# Shaping an antibody Fv against a Bordetella monooxygenase

The target is an antibiotic biosynthesis monooxygenase from Bordetella, possibly just one domain of it. The site spans helix, strand and loop, mixing hydrophobic side chains with charged ones. Every structure here is modeled, so read each effect on binding as a prediction.

Target sequence: MALHVIASFAARPESFKQVRELLISLIEPIRQDPGCIQCDLVTSADRPLELLFVEQWRGAPELERHLADPGIASVVQQAAPMLARPFSLERFTPVG

Starting design: VH: EVQLQQSGPELVKPGASVKISCKASGYSLKDAYINWMKQSPEKSLEWIGEIDTGDDKVTDNQKFKAKATLTVDKSSSTAYMQLKSLTSEDSAVYYCARDLYAYWGQGTSVTVSS VL: DIVLTQSPASLAVSLGQRATISCRASESIALYAVFFLQWYQQKPGQPPKVLIYAANILASGVPARFSGSGSGTDFSLNIHPVEEDDIAMYFCQQGFKTPWTFGGGTKLEIK

Numbering runs sequentially along each chain, without an antibody numbering scheme. Binder residues carry VH or VL, and other numbered residues belong to the target. Each round is compared with the working design, the best so far.

## Round 1: VH p.Tyr103Ser

With VH p.Tyr103Ser, the binder is expected to bind less tightly. This CDR-H3 tyrosine only grazes Arg12 and Glu14, yet the serine variant cannot be placed reliably on the target. Such light contact hardly explains the loss, so the ring may support its own loop. Tyrosine stays.

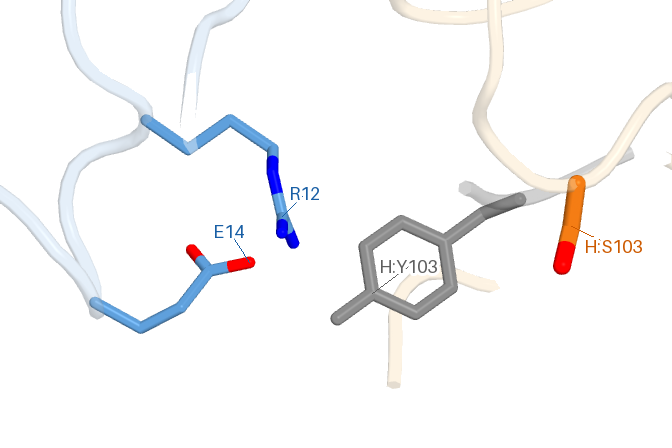
VH p.Tyr103Ser near Arg12 and Glu14, with the old side chain gray, the new one orange and target residues blue. Here and below, any dashes link polar atoms that lie close in one sampled model; the text goes by what most predictions agree on, which may be fewer bonds.

## Round 2: VH p.Tyr33Leu

With VH p.Tyr33Leu in place, predicted binding falls sharply. The CDR-H1 tyrosine rests against Ala10, Ala84 and Arg85 and hydrogen-bonds to Arg47. Leucine yields no dependable binding geometry, perhaps because it lacks both the broad ring and the hydroxyl. We keep tyrosine.

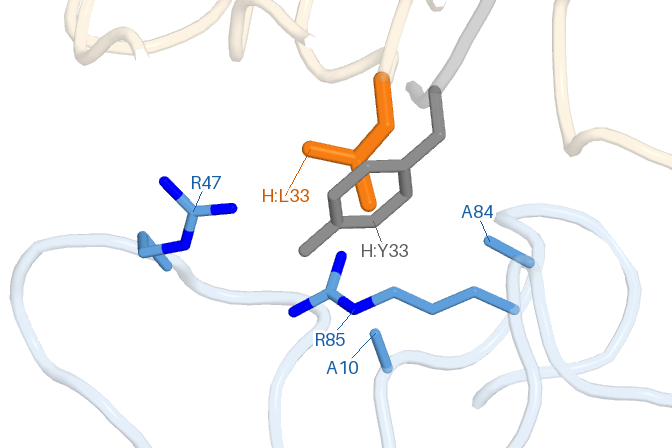
VH p.Tyr33Leu with Ala10, Arg47, Ala84 and Arg85.

## Round 3: VH p.Tyr103Arg

The VH p.Tyr103Arg variant is predicted to bind less strongly. Its placement is uncertain, as with serine. Repulsion from Arg12 could contribute, but losing the tyrosine ring is what the two variants share. The working design is unchanged.

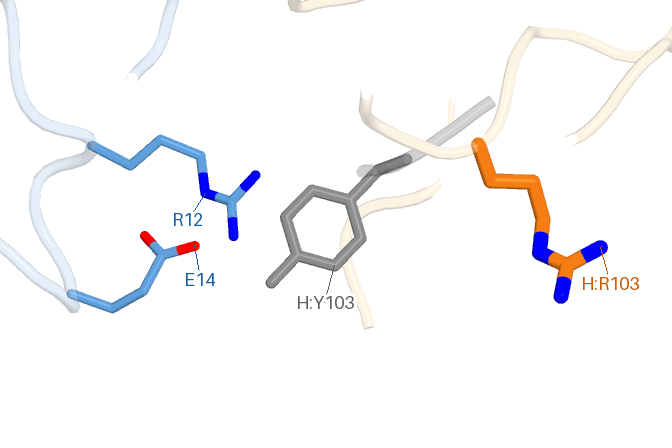
VH p.Tyr103Arg beside Arg12 and Glu14.

## Round 4: VL p.Phe36Leu

The short version for VL p.Phe36Leu: much better predicted binding. In CDR-L1, phenylalanine touches Pro86 and Phe87, while leucine touches only Phe87. Elsewhere, VL Tyr53 gains a hydrogen bond to Arg12, VH Tyr33 loses its bond to Arg47, and the salt bridge from VH Arg98 to Glu14 breaks. A smaller hydrophobic side chain may let the whole Fv settle more comfortably. Leucine enters the working design.

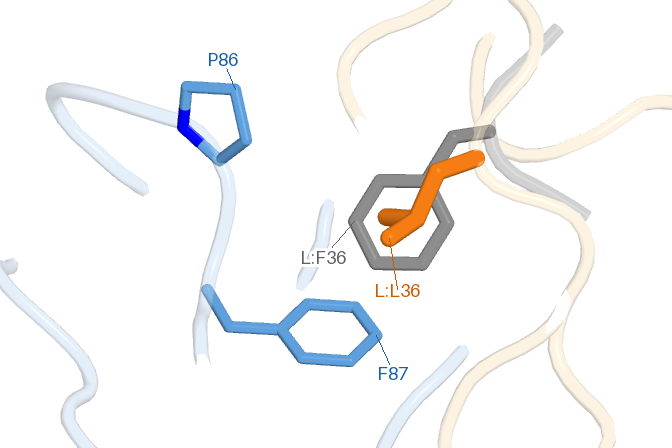
VL p.Phe36Leu with Pro86 and Phe87.

## Round 5: VL p.Ala33Val

The predicted effect of VL p.Ala33Val is a large loss. This CDR-L1 alanine lies against Ala68, and its backbone hydrogen-bonds to that of Leu67. The valine variant has no trustworthy placement. Valine branches right beside the backbone, which may disturb the loop's shape. Alanine is retained.

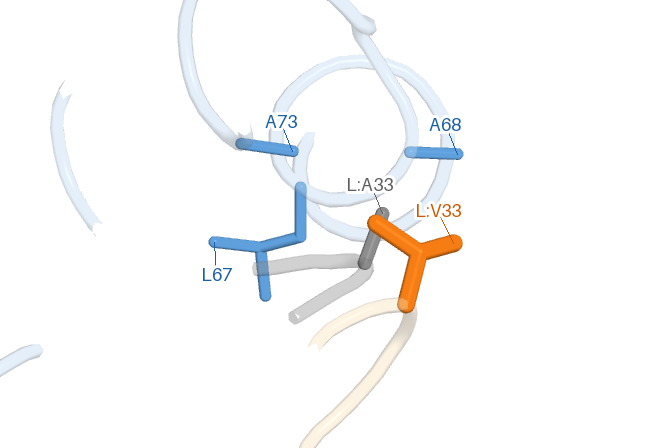
VL p.Ala33Val near Leu67, Ala68 and Ala73.

## Round 6: VL p.Tyr32Ser

With VL p.Tyr32Ser, the binder is expected to bind far less tightly. This CDR-L1 tyrosine fills a largely hydrophobic pocket formed by Ala7, Phe9, His66, Leu67, Ile72, Val76, Phe87 and Leu89. Small, polar serine presumably leaves the pocket empty, and no convincing complex emerges. Tyrosine remains.

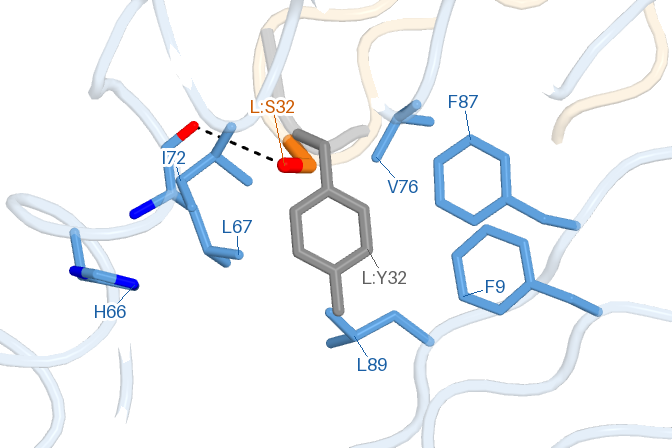
VL p.Tyr32Ser among Phe9, His66, Leu67, Ile72, Val76, Phe87 and Leu89.

## Round 7: VL p.Tyr53Arg

With VL p.Tyr53Arg in place, modeled binding falls. Both side chains at this framework position touch Pro81, but arginine replaces the hydrogen bond to Arg12 with a neighboring positive charge, a likely source of repulsion. VH Asp52 gains packing on Arg47, while VL Val34 loses Ala73. We drop the mutation.

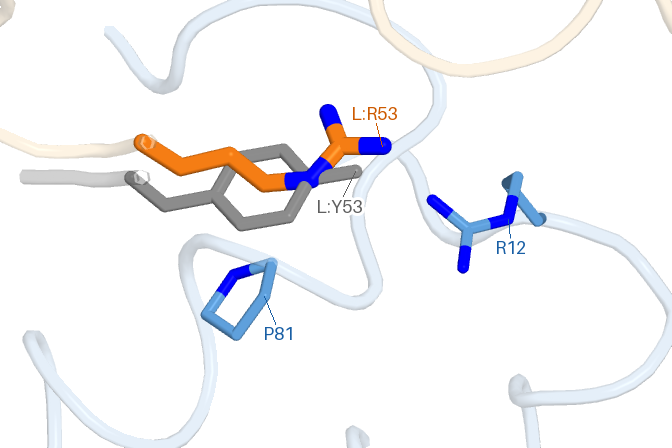
VL p.Tyr53Arg with Arg12 and Pro81.

## Round 8: VL p.Tyr32Ile

The VL p.Tyr32Ile variant is expected to bind less strongly. Isoleucine keeps Leu67, Phe87 and Leu89 but misses the rest of the pocket. It costs less than serine, suggesting that hydrophobicity helps but a full fit needs the ring's reach. Tyrosine stays.

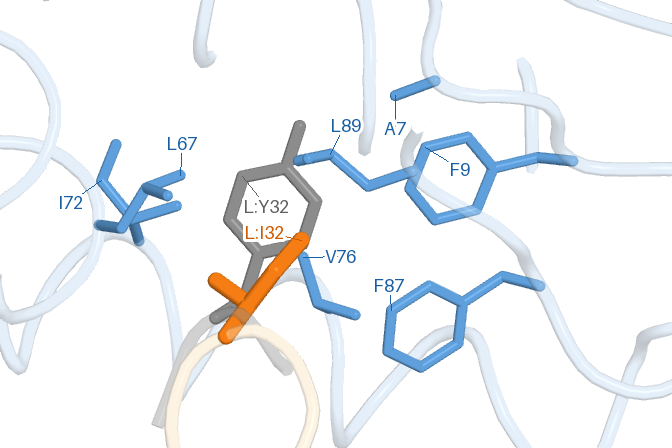
VL p.Tyr32Ile among Ala7, Phe9, Leu67, Ile72, Val76, Phe87 and Leu89.

## Round 9: VH p.Asp99Pro

The short version for VH p.Asp99Pro: much worse predicted binding. The CDR-H3 aspartate contacts Ala84 and Arg12, forming a salt bridge with the latter. Proline removes the charge and constrains the backbone, and either could explain why the variant finds no reliable position. Aspartate is kept.

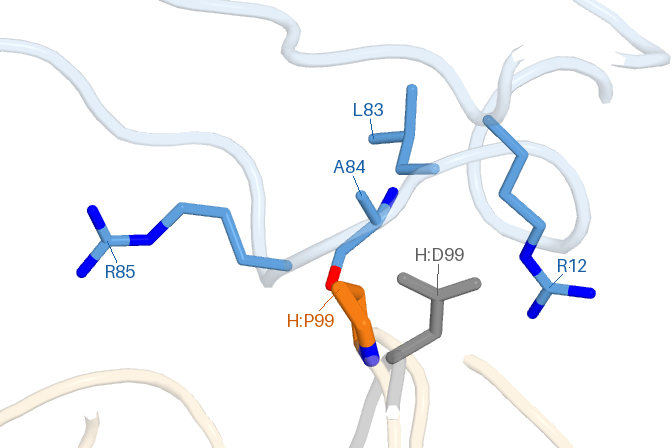
VH p.Asp99Pro laid onto the earlier design's pose, near Arg12, Leu83, Ala84 and Arg85.

## Round 10: VL p.Leu31Ala

The computed binding call for VL p.Leu31Ala is essentially no change. In CDR-L1, leucine covers Phe87, Ser88 and Leu89, whereas alanine reaches only Phe87. VL Tyr32 gains a hydrogen bond to Glu55, which may compensate, or the lost packing may matter little. The working design keeps leucine.

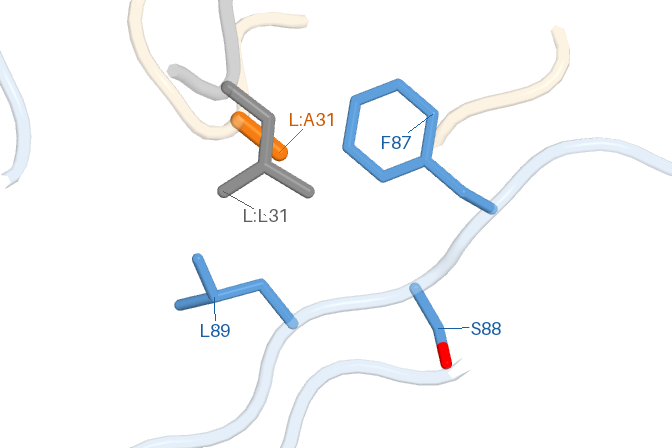
VL p.Leu31Ala beside Phe87, Ser88 and Leu89.

## Round 11: VL p.Gly95Leu

With VL p.Gly95Leu, the binder is expected to bind more tightly. This CDR-L3 glycine only brushes Pro86, while leucine lies against its ring. Covering that nonpolar surface plausibly accounts for the gain. The mutation is carried forward.

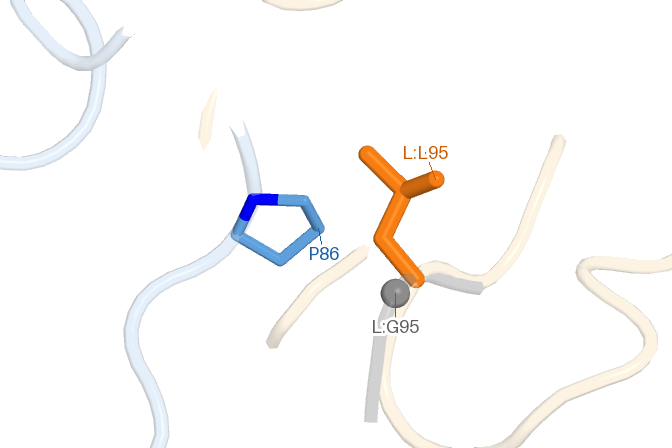
VL p.Gly95Leu next to Pro86.

## Round 12: VL p.Val34Met

With VL p.Val34Met in place, predicted binding falls steeply. The CDR-L1 valine fits against Ala73, Val76, Gln77 and Phe87. Methionine loses Ala73, while VL Leu31 loses Ser88 and VL Tyr32 loses Ala7 and Phe9. The longer side chain may lever the loop away from the pocket. Valine remains.

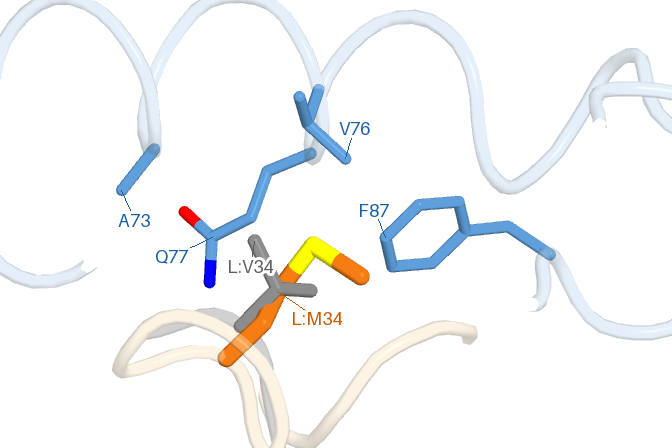
VL p.Val34Met with Ala73, Val76, Gln77 and Phe87.

## Round 13: VH p.Ala102Lys, VL p.Leu36Pro and VL p.Ala54Leu

The variant combining VH p.Ala102Lys, VL p.Leu36Pro and VL p.Ala54Leu is predicted to bind less strongly. In CDR-H3, lysine puts positive charge near Arg12, which alanine only skims. Proline gives up the CDR-L1 contact with Phe87. In CDR-L2, leucine trades a backbone hydrogen bond to Gln77 for packing against Gln77 and Ala80.

VL Ala33 gains contact with Ala68, but VH Asp99 loses a backbone hydrogen bond to Arg12, and VL Tyr32 loses Phe9 and His66. We cannot assign the loss to any single mutation, and none is kept.

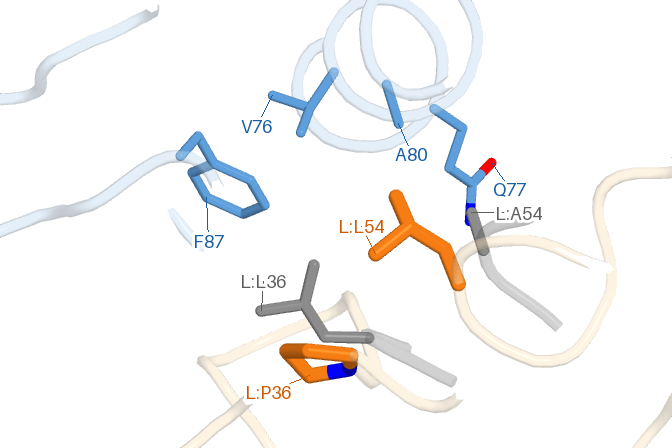
VL p.Ala54Leu and VL p.Leu36Pro with Val76, Gln77, Ala80 and Phe87.

## Round 14: VL p.Ala30Met, VL p.Ala33Leu and VL p.Trp100Tyr

The short version for VL p.Ala30Met, VL p.Ala33Leu and VL p.Trp100Tyr together: better predicted binding. In CDR-L1, VL position 30 makes no lasting target contact before or after, while VL Leu33 exchanges the backbone bond to Leu67 for packing on Ala68 and Ala73. In CDR-L3, tyrosine meets Pro86 as tryptophan does. VL Tyr32 loses Ala7 and Phe9, and VL Val34 loses Ala73.

Leucine branches farther from the backbone than valine, which may explain the contrast with round 5. The credit nevertheless belongs to the set, and all three mutations are carried forward.

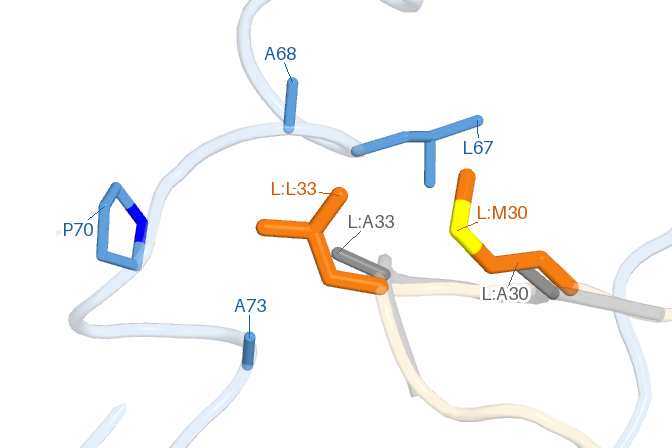
VL p.Ala33Leu and VL p.Ala30Met near Leu67, Ala68, Pro70 and Ala73.

## Round 15: VH p.Glu50His

The modeled binding call for VH p.Glu50His is a loss. The CDR-H2 glutamate forms a salt bridge with Arg85, whereas mostly neutral histidine holds no persistent contact. VH Tyr33 picks up a hydrogen bond to Arg85, but VL Tyr53 loses its bond to Arg12. The charge pair appears valuable, and glutamate stays.

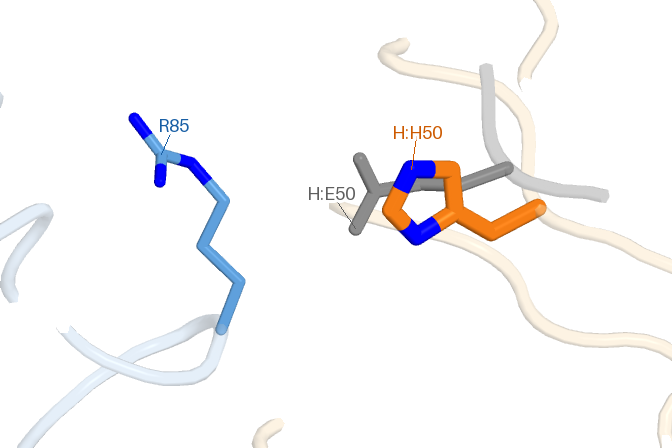
VH p.Glu50His beside Arg85.

## Round 16: VH p.Thr53Val

With VH p.Thr53Val, the binder is expected to bind about as tightly. These similarly shaped side chains both stay clear of the target at this CDR-H2 position, so little change is unsurprising. We retain threonine.

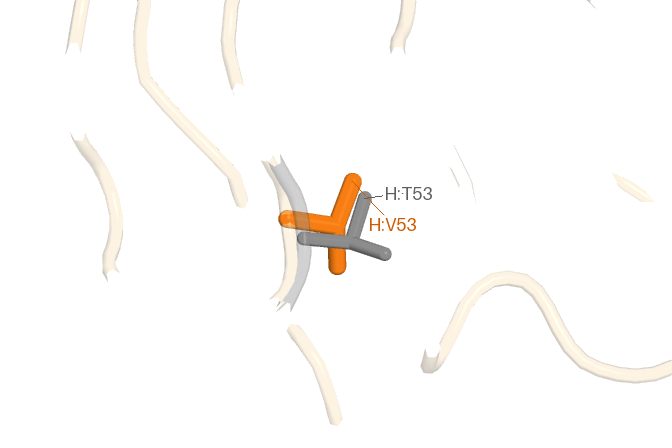
VH p.Thr53Val, with no target residue close enough to draw.

## Round 17: VH p.Leu100Trp

With VH p.Leu100Trp in place, predicted binding falls. The CDR-H3 leucine touches Arg85 and Pro86 and shares a backbone hydrogen bond with Ala84. Tryptophan preserves these and adds Ala80, Leu83 and Phe87, and VL Tyr32 regains Phe9. However, VL Tyr53 loses Pro81 and VL Tyr100 loses Pro86. The bulky ring may displace its neighbors, so broader contact need not mean a better fit. Leucine stays.

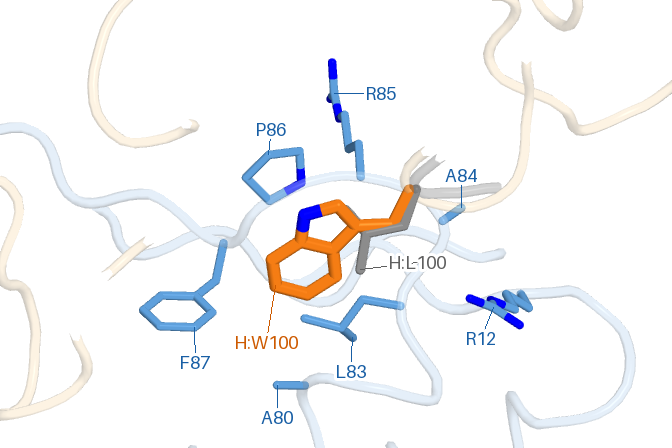
VH p.Leu100Trp among Arg12, Ala80, Leu83, Ala84, Arg85, Pro86 and Phe87.

## The final design and what the target wants

The best design comes from round 14. It carries p.Ala30Met, p.Ala33Leu, p.Phe36Leu, p.Gly95Leu and p.Trp100Tyr, all in VL. It is predicted to bind far better than the start, with a confidently modeled interface.

Final design: VH: EVQLQQSGPELVKPGASVKISCKASGYSLKDAYINWMKQSPEKSLEWIGEIDTGDDKVTDNQKFKAKATLTVDKSSSTAYMQLKSLTSEDSAVYYCARDLYAYWGQGTSVTVSS VL: DIVLTQSPASLAVSLGQRATISCRASESIMLYLVFLLQWYQQKPGQPPKVLIYAANILASGVPARFSGSGSGTDFSLNIHPVEEDDIAMYFCQQLFKTPYTFGGGTKLEIK

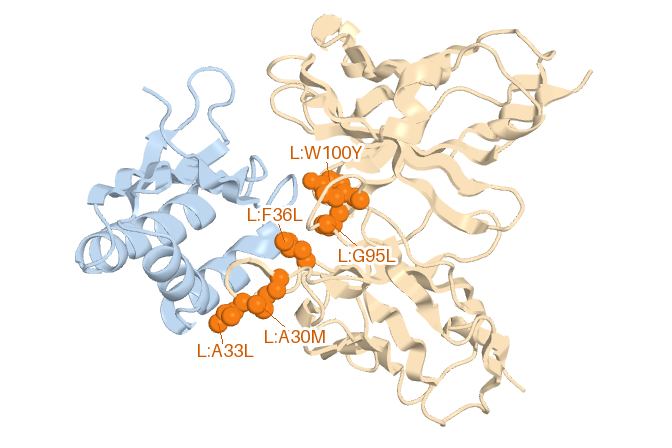
The whole final complex, with the target pale blue, the binder pale orange and side chains that differ from the start as orange spheres.

The predictions favor a closely fitted hydrophobic CDR-L1: the ring of VL Tyr32 in the pocket by Leu67, Ile72 and Phe87, compact VL Val34 beside Val76, and VL Leu36 against Phe87. Around Pro86 they favor leucine at VL 95 and VH 100. VL Leu33 and VL Tyr100 are supported only as part of a combination, while VL 31 and VH 53 show some tolerance.

For the target's arginines, they favor acidic or hydrogen-bonding partners: VH Glu50 for Arg85, and VH Asp99 and VL Tyr53 for Arg12. VH Asp52 and VH Asp55 pair with Arg47, though neither is tested. VH Tyr33 and VH Tyr103 are best left as tyrosines.

They argue against positive charge near Arg12, proline at VH 99, valine at VL 33, smaller side chains at VL 32, and extra bulk at VL 34 or VH 100.